# Nanobody variants against the Paenibacillus BC1872 family protein

The target is a BC1872 family protein from Paenibacillus, possibly a single domain of it.

Target sequence: MSSRERDAWVEKTVFGGETFGEFRLVNGVRVLIPQYTTDISAAWKVVEEMRLDHFLHLTDETPYGWSVDMYPAGESIVTQDINADTAPEAIGLAAIIAKLATEE

Starting nanobody, numbered sequentially rather than by an antibody scheme: QVQLQESGGGLVQAGGSLRLSCAASGRTDSINIVGWFRQAPGKEREFVATVIRSLGVNVYADFVKGRFTLSRDNAKNMVYLQMNSLKPEDTAVYYCGAKTGSPGFSRPEAYDYWGQGTQVTVSS

Predicted starting complex, target first:
């Protein structure tokens, strides 16, 4: 899975947006999906959204990469084993998994 | 189209280990998710762990963190669940399920295929 495919998954699962390849809809206009899994500023928007109803643990495991856990306040049905070389990647994957754990 | 068969269950003392296997056959190239669930008598089928191929990750229920580990042998279409430090409350029938579609993984109703189950009994 490419980083752009992961960015689209973040857009759909975290922000509830419609996606069209590398694009999302903003006020009826197709614009590029932010680089959630490769750019730390975009990744921090994911953190800000998820922290509204999740506890987040971010761990720097240099030189082995980053570990991120996200679990809902008051309910924890999964323990995440999310590790990635970079913080944006770990944040994005952890957020996708946290949302999919409660998907119908 | 897809057939799943669990094996490796049995009787074990508390603190012991078992390795469960889920063998997939048939049209397995479209399977995205293989998940392990368990069901104790009188209880609902409960999520244990899953392999999500499209995301390249393994996910575990909180209650099994650190005790259970997923692995796979893609050449044999096998998914393994290594269960260590077993407790009497782990006693249940363990099922593997598979699905081809959406990567949602925690609800048994979303799975398309199921094995027949393997009994795990942990004595004190």
């Amino acid at each position: 899975m490419s980083s752009r495919e992961r960015d689209a998954w973040v857009e759909k699962t975290v922000f509830g947006g419609e996606t069209f390849g590398e694009f999302r809809l903003v006020n009826g206009v197709r614009v590029l999906i932010p680089q959630y899994t490769t750019d730390i500023s975009a990744a921090w928007k994911v953190v800000e959204e998820m922290r509204l109803d999740h506890f987040l643990h971010l761990t720097d495991e240099t030189p082995y990469g980053w570990s991120v856990d996200m679990y809902p306040a008051g309910e924890s049905i999964v323990t995440q084993d999310i590790n990635a070389d970079t913080a944006p990647e770990a944040i994005g994957l952890a957020a996708i998994i946290a949302k999919l754990a409660t998907e119908e | 189209q897809v057939q799943l068969q669990e094996s490796g269950g049995g009787l074990v003392q508390a603190g012991g280990s078992l390795r469960l296997s889920c063998a997939a056959s048939g049209r397995t190239d479209s399977i995205n998710i293989v998940g392990w669930f368990r069901q104790a008598p009188g209880k609902e089928r409960e999520f244990v762990a899953t392999v999500i191929r499209s995301l390249g990750v393994n996910v575990y229920a909180d209650f099994v963190k650190g005790r259970f580990t997923l692995s796979r042998d893609n050449a044999k279409n096998m998914v393994y669940l290594q269960m260590n430090s077993l407790k009497p409350e782990d006693t249940a029938v363990y099922y593997c399920g598979a699905k081809t579609g959406s990567p949602g993984f925690s609800r048994p109703e979303a799975y398309d295929y199921w094995g027949q189950g393997t009994q795990v009994t942990v004595s004190s």

All structures and binding outcomes described here are computed predictions, not measurements.

## 1. Ser106→Gly and Glu109→Arg

Swapping Ser106→Gly and Glu109→Arg, both in the nanobody's CDR3, is expected to enhance affinity. Ser106 rests against target Ala101 and hydrogen bonds to its backbone, whereas Gly106 makes a direct backbone-to-backbone bond with it. Neither Glu109 nor Arg109 touches the target consistently.

The nanobody also shifts. Its framework residues Tyr60 and Asp62 gain backbone hydrogen bonds with target Gln80 and Val78, respectively, and its Val59 meets target Thr79, while its Phe47 and Val57 leave target Val78 and Ile97. Glycine may let the loop sit closer, but this variant cannot separate the two swaps. Both enter the baseline, the best design so far.

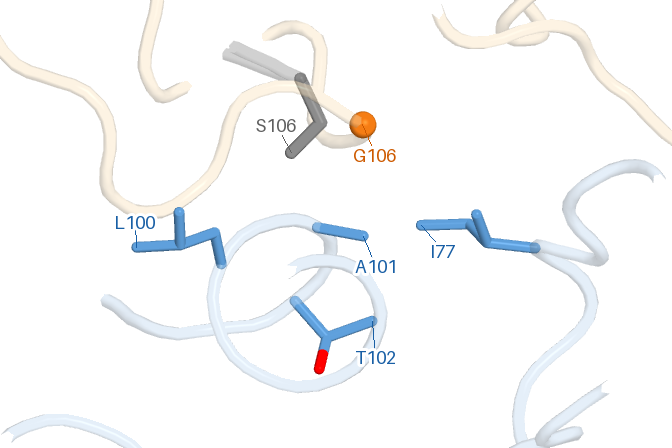
Ser106→Gly, with the old side chain in gray, the new residue in orange, and target Ile77, Leu100, Ala101 and Thr102 in blue. Throughout, dashed lines are the polar contacts of just the one model drawn; the description keeps to bonds found in a majority of the models.

## 2. Leu55→Val and Gly106→Ser

With Leu55→Val in CDR2 and the reversal Gly106→Ser in CDR3, computed binding goes down sharply. In the baseline, Leu55 lies against target Met1 and Trp9, and Gly106 bonds to the backbone of target Ala101. The variant has no reliably modelled binding mode. The shorter valine may fall short of its hydrophobic partners, or serine may disturb the loop's fit. Neither swap is kept.

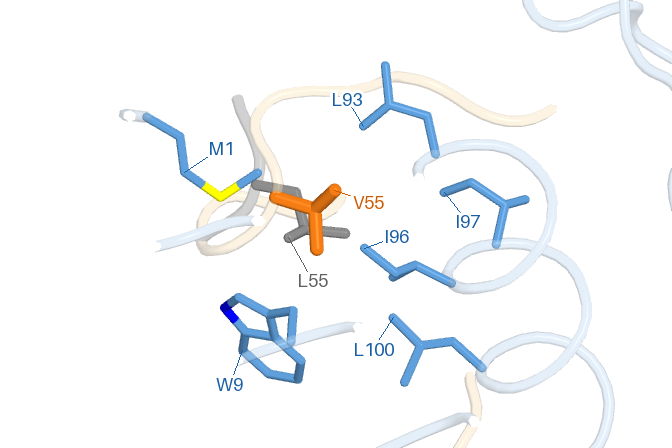
Leu55→Val, shown with target Met1, Trp9, Leu93, Ile96, Ile97 and Leu100.

## 3. Gly106→Ile

Gly106→Ile leaves predicted affinity about the same. Isoleucine preserves the backbone bond with target Ala101 and adds packing against target Glu75, Ile77, Ala101 and Thr102. Elsewhere, the backbone bonds from binder Tyr60 to target Gln80 and from binder Asp62 to target Val78 disappear, and Tyr60 pairs with Val78 instead. The gains and losses may cancel, and the baseline retains glycine.

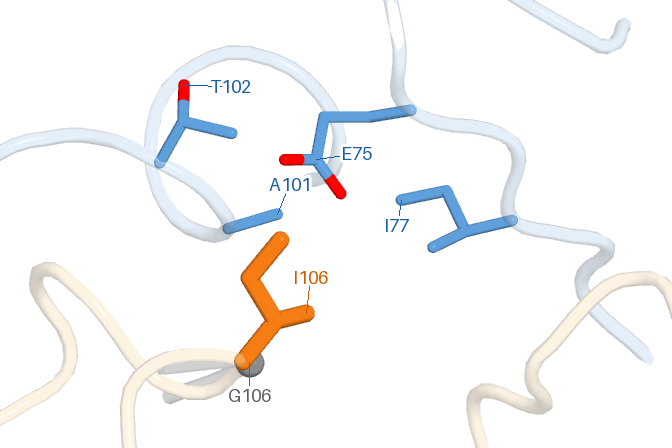
Gly106→Ile beside target Glu75, Ile77, Ala101 and Thr102.

## 4. Leu55→Met and Gly104→Met

Combining Leu55→Met in CDR2 with Gly104→Met in CDR3 is expected to reduce affinity. Met55 still touches target Met1 and Trp9 and also reaches Ile96 and Leu100. Gly104 forms backbone hydrogen bonds with target Leu100 and Glu103, which Met104 trades for packing against target Glu103 and Glu104. A nonpolar side chain beside acidic residues is plausibly a poor substitute for those bonds, although neither swap is tested alone. The baseline stands.

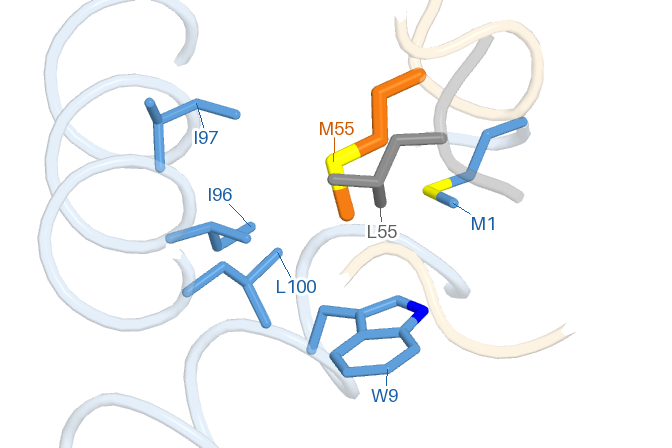
Leu55→Met among target Met1, Trp9, Ile96, Ile97 and Leu100.

## 5. Phe105→Val

Computed binding drops steeply with the CDR3 swap Phe105→Val. The phenylalanine ring covers Ile97, Leu100 and Ala101 on a target helix, and its backbone bonds to that of Leu100. With valine, the nanobody cannot be placed on the target with confidence. A short, branched side chain probably cannot span this hydrophobic surface as the ring does, and Phe105 stays.

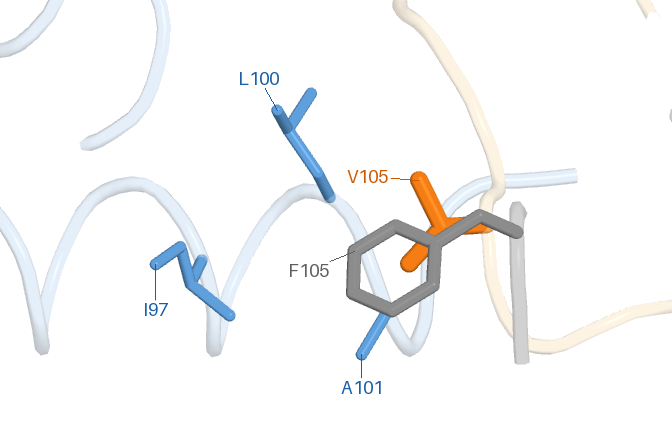
Phe105→Val with target Ile97, Leu100 and Ala101.

## 6. Val59→Ile and Phe105→Leu

This variant pairs Val59→Ile in CDR2 with Phe105→Leu in CDR3, and is expected to reduce affinity greatly. Binder Val59 touches target Thr79 and Ile97, sharing the latter with binder Phe105. No dependable model of the new complex emerges. Both swaps preserve hydrophobic character, which suggests that shape also matters on this patch. Both are discarded.

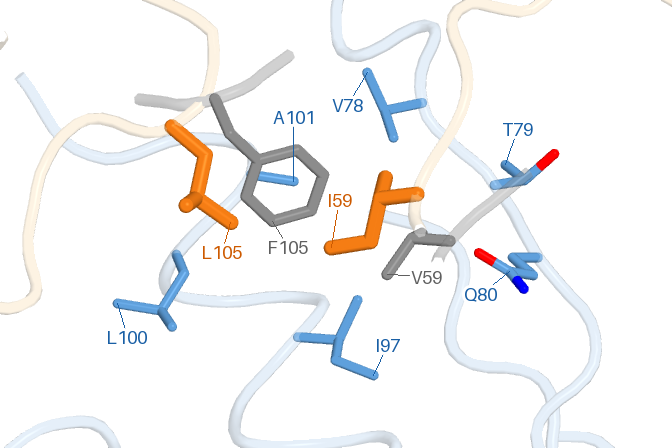
Phe105→Leu and Val59→Ile with target Val78, Thr79, Gln80, Ile97, Leu100 and Ala101.

## 7. Phe105→Leu and Arg107→Lys

When Phe105→Leu comes with Arg107→Lys, also in CDR3, computed binding again falls far below the baseline. Arg107 forms a salt bridge with target Glu75, leans on target Thr102 and hydrogen bonds to its backbone. Lysine keeps the charge but lacks arginine's broad hydrogen-bonding group. The variant's placement is too uncertain to show new contacts. Phe105→Leu, shared with variant 6, is the likelier cause, though lysine may contribute. Neither is adopted.

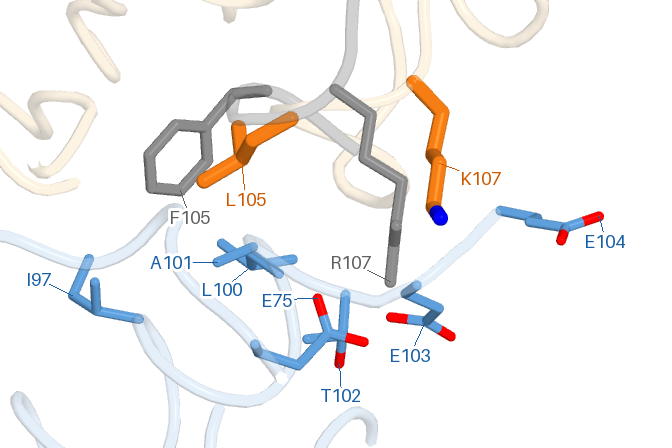
Phe105→Leu and Arg107→Lys with target Glu75, Ile97 and Leu100 through Glu104.

## 8. Ala110→Asn

With Ala110→Asn in CDR3, computed binding goes up. Alanine has no lasting contact with the target, while the longer asparagine hydrogen bonds to the backbone of target Glu103, near the end of the chain. The gain probably comes from extending the interface through a previously unused position. Asn110 joins the baseline.

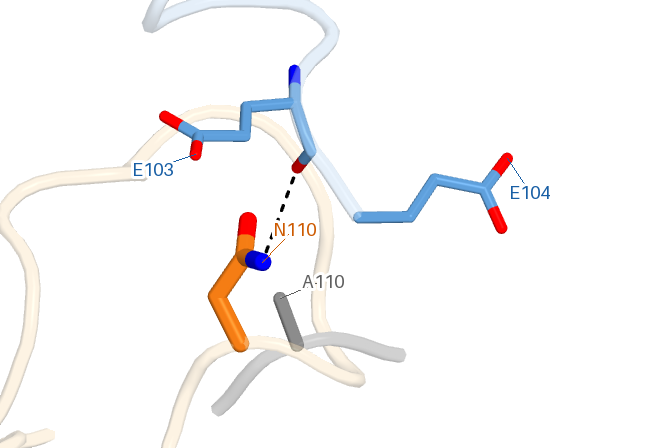
Ala110→Asn near target Glu103 and Glu104.

## 9. Lys99→Gly and Pro103→Arg

The CDR3 swaps Lys99→Gly and Pro103→Arg are together expected to reduce affinity. Binder position 99 has no stable target contact either way. Pro103 sits against target Trp9 and Leu100, and Arg103 gives up that packing for a salt bridge with target Glu103. Among other losses, binder Phe105 no longer bonds to the backbone of target Leu100. The charge pair may not repay the lost hydrophobic contact, and either swap could loosen the loop. The baseline is unchanged.

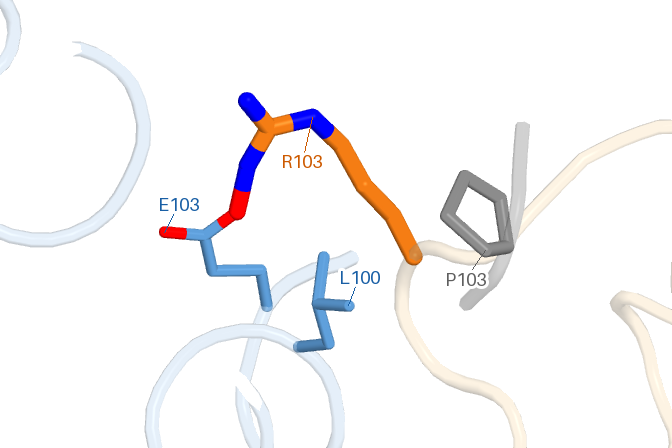
Pro103→Arg with target Leu100 and Glu103, the old binder overlaid on the new pose.

## 10. Gly101→Val

Gly101→Val in CDR3 sends computed binding down sharply. Neither residue engages the target steadily, yet binder Tyr60 loses its backbone bond with target Gln80, and binder Asn110 loses its bond to target Glu103. The effect appears indirect: the loop may need a backbone shape that is easy for glycine and strained for valine. Gly101 remains.

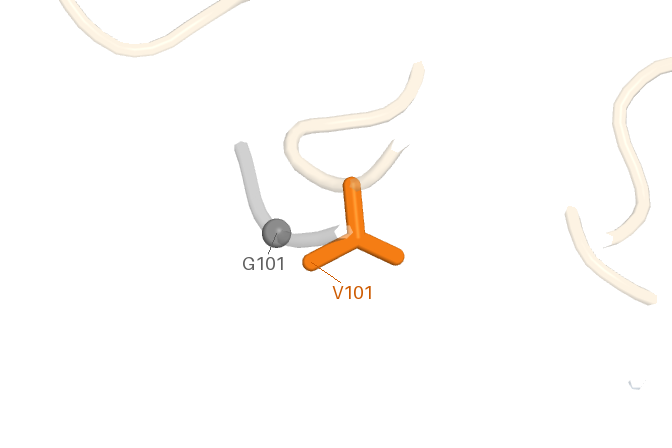
Gly101→Val, with no target residue close enough to draw.

## 11. Gly106→Pro

Gly106→Pro is expected to reduce affinity severely. Gly106 holds target Ala101 through a backbone hydrogen bond, while the proline variant yields no trustworthy bound structure. Proline has no backbone amide hydrogen to donate and restricts how the chain can bend, either of which could disrupt this contact. The swap is dropped.

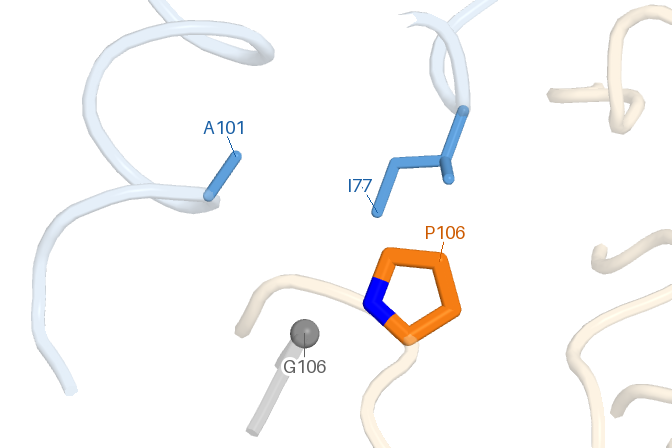
Gly106→Pro next to target Ile77 and Ala101.

## 12. Arg53→Trp and Thr100→Asp

For Arg53→Trp in CDR2 together with Thr100→Asp in CDR3, computed binding goes down by a large margin. Neither binder position has a persistent target contact before or after, so direct contacts do not explain the result. Farther away, binder Val57 gains contact with target Leu93, but binder Tyr60 and Asp62 lose their backbone bonds to target Gln80 and Val78. The pair is not carried forward.

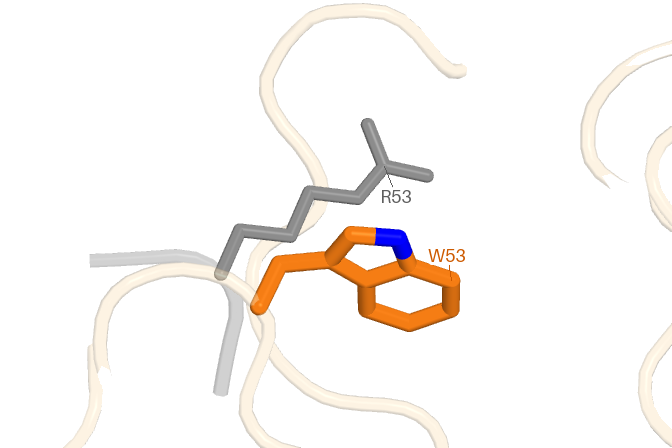
Arg53→Trp, with no target residue near enough to appear.

## 13. Arg53→Trp

On its own, Arg53→Trp leaves computed binding essentially unchanged. Like arginine, tryptophan has no settled contact with the target, although nearby binder Leu55 picks up target Ile96. This points to Thr100→Asp, alone or in combination with the tryptophan, as the source of the loss in variant 12, perhaps through a change in CDR3 shape. The baseline keeps Arg53.

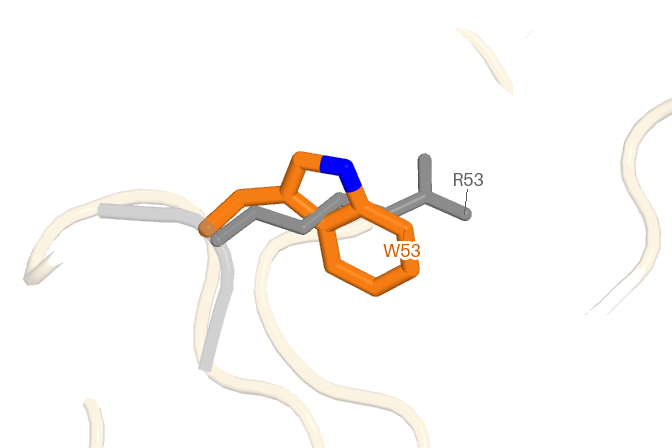
Arg53→Trp as a single swap, with no target residue within drawing range.

## 14. Gly106→Thr

A large reduction in affinity is expected from Gly106→Thr. Threonine touches target Ala101 and hydrogen bonds to its backbone as the original serine does, replacing glycine's backbone-to-backbone bond. Other starting features return too: binder Phe47 and Val57 regain target Val78 and Ile97, while binder Val59 leaves target Thr79 and binder Tyr60 loses its bond to target Gln80. A hydroxyl here may draw the nanobody back toward its starting arrangement. Glycine is retained.

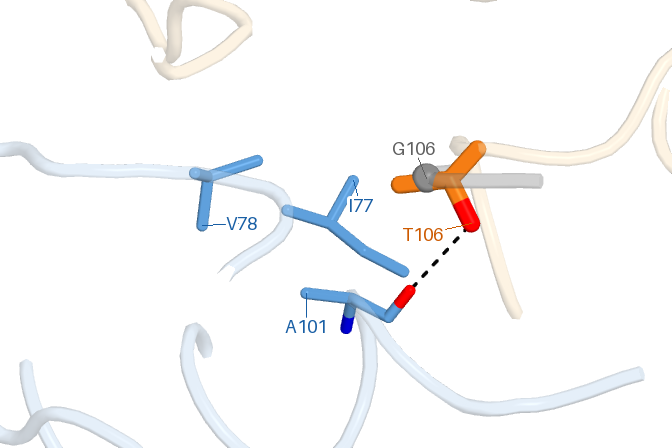
Gly106→Thr alongside target Ile77, Val78 and Ala101.

## 15. Leu55→Tyr and Phe105→Trp

With Leu55→Tyr in CDR2 and Phe105→Trp in CDR3, computed binding falls steeply. Tyr55 keeps target Met1 and exchanges Trp9 for Leu93, Ile96, Ile97 and Leu100. Trp105 still covers the target helix, reaches target Ile77 in place of Thr79, and hydrogen bonds to the backbone of target Ile97.

However, binder Val59 loses target Ile97, and binder Tyr60 and Asp62 lose their backbone bonds to target Gln80 and Val78. One or both larger rings may gain local contact at the expense of the overall fit. Neither enters the baseline.

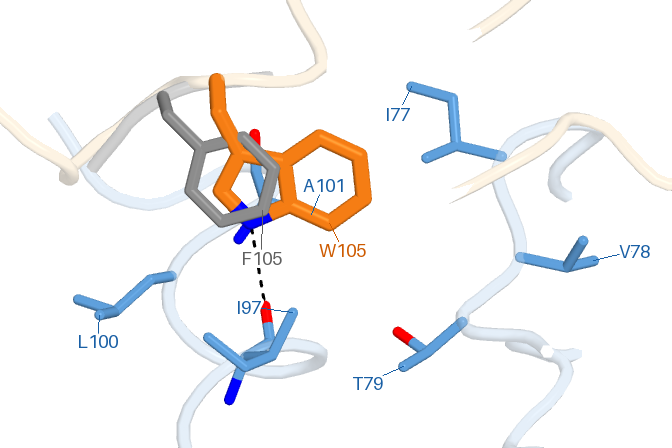
Phe105→Trp with target Ile77, Val78, Thr79, Ile97, Leu100 and Ala101.

## 16. Asn110→Ile

Asn110→Ile in CDR3 is expected to enhance affinity. Asparagine's hydrogen bond to the backbone of target Glu103 gives way to isoleucine packing against target Glu104. Glutamate has a nonpolar stretch before its charged tip, and covering it may be worth more than a hydrogen bond that competes with water. Both replacements for the original alanine reach the target's tail, which suggests that reach matters more here than a particular bond. Ile110 becomes part of the baseline.

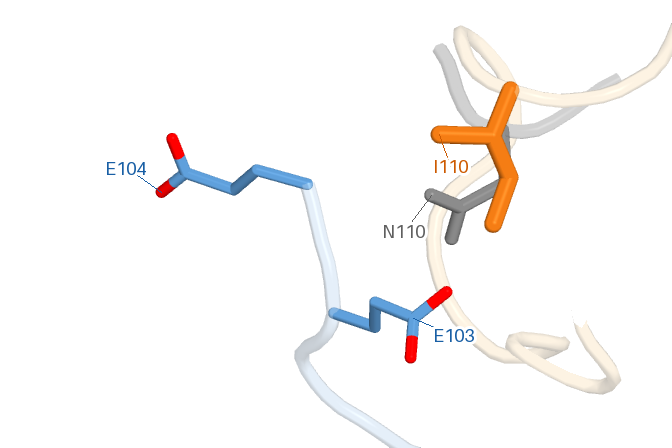
Asn110→Ile beside target Glu103 and Glu104.

## 17. Gly106→Arg

Computed binding goes down sharply with Gly106→Arg. Arginine rests on target Ala101 and hydrogen bonds to its backbone, in place of glycine's backbone-to-backbone bond, and the nanobody moves. As with threonine, binder Phe47 and Val57 recover their starting contacts, while binder Val59 loses target Thr79 and binder Tyr60 its bond to target Gln80. This rearrangement probably costs more than the side chain adds, and the baseline stands.

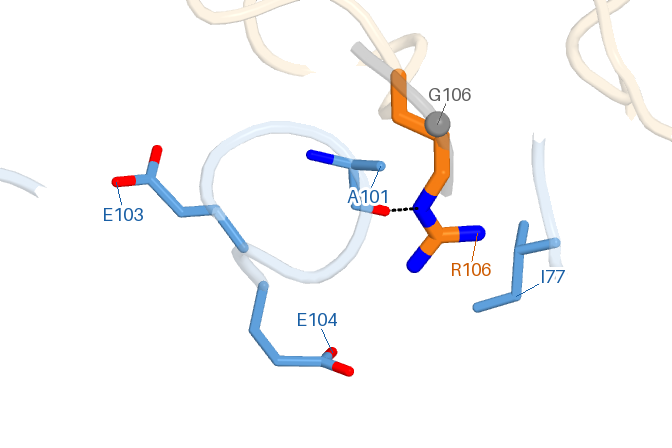
Gly106→Arg with target Ile77, Ala101, Glu103 and Glu104.

## 18. Gly106→Leu

Gly106→Leu is expected to reduce affinity greatly. Leucine keeps the backbone bond to target Ala101 but lies against that residue only, without isoleucine's wider contacts. Binder Val59 loses target Thr79, and binder Tyr60 and Asp62 lose their bonds to target Gln80 and Val78. Isoleucine loses those same bonds at no clear cost, so the difference may be that leucine offers too little in return. Gly106 stays.

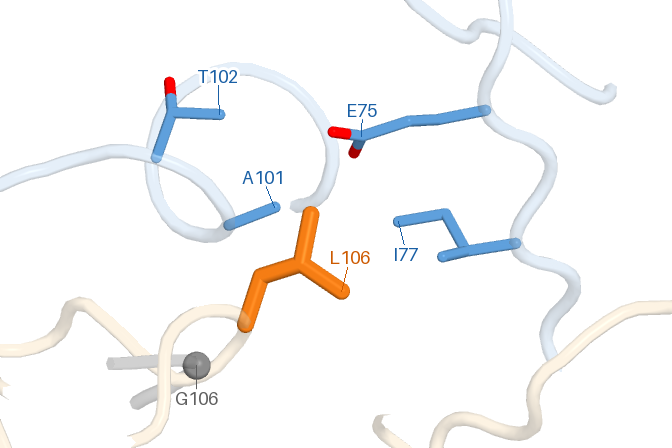
Gly106→Leu near target Glu75, Ile77, Ala101 and Thr102.

## The final design

The best design is variant 16, which differs from the start by Ser106→Gly, Glu109→Arg and Ala110→Ile. Its computed binding is far better than that of the starting nanobody, and its interface is predicted with confidence.

Final sequence: QVQLQESGGGLVQAGGSLRLSCAASGRTDSINIVGWFRQAPGKEREFVATVIRSLGVNVYADFVKGRFTLSRDNAKNMVYLQMNSLKPEDTAVYYCGAKTGSPGFGRPRIYDYWGQGTQVTVSS

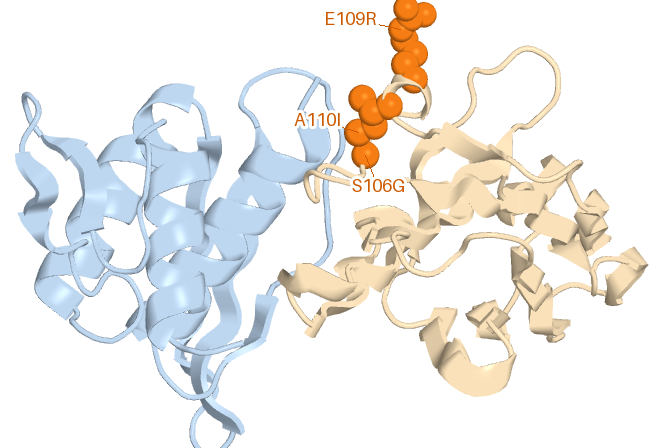
The whole final complex, with the target in pale blue, the binder in pale orange and the side chains that differ from the start as orange spheres.

## What this target wants from a binder

The predictions favor closely fitted hydrophobic side chains on the target's helical surface. Binder Phe105 covers target Ile97, Leu100 and Ala101, and every variant that replaces it does much worse. Around it, binder Pro103 meets target Trp9 and Leu100, binder Leu55 meets target Met1 and Trp9, and binder Val59 bridges target Thr79 and Ile97. These supporting positions are changed only in paired swaps, so their individual preferences are less certain.

The predictions also favor backbone pairing, from binder Tyr60 and Asp62 to target Gln80 and Val78, and from binder Phe105 and Gly106 to target Leu100 and Ala101. Glycine suits binder position 106, where only isoleucine matches it among the residues tried. At the target's acidic tail, binder Ser102 hydrogen bonds to Glu103 and binder Arg107 forms a salt bridge with Glu104. Binder position 110 benefits from a side chain that reaches this tail, with isoleucine ahead of asparagine.

The modelled results argue against proline, threonine, arginine or leucine at binder position 106, and against assuming that CDR3 residues without target contacts, such as Gly101 and probably Thr100, are free to change. They also argue against adding bulk merely for more contact, since it often comes with lost backbone hydrogen bonds and lower predicted affinity.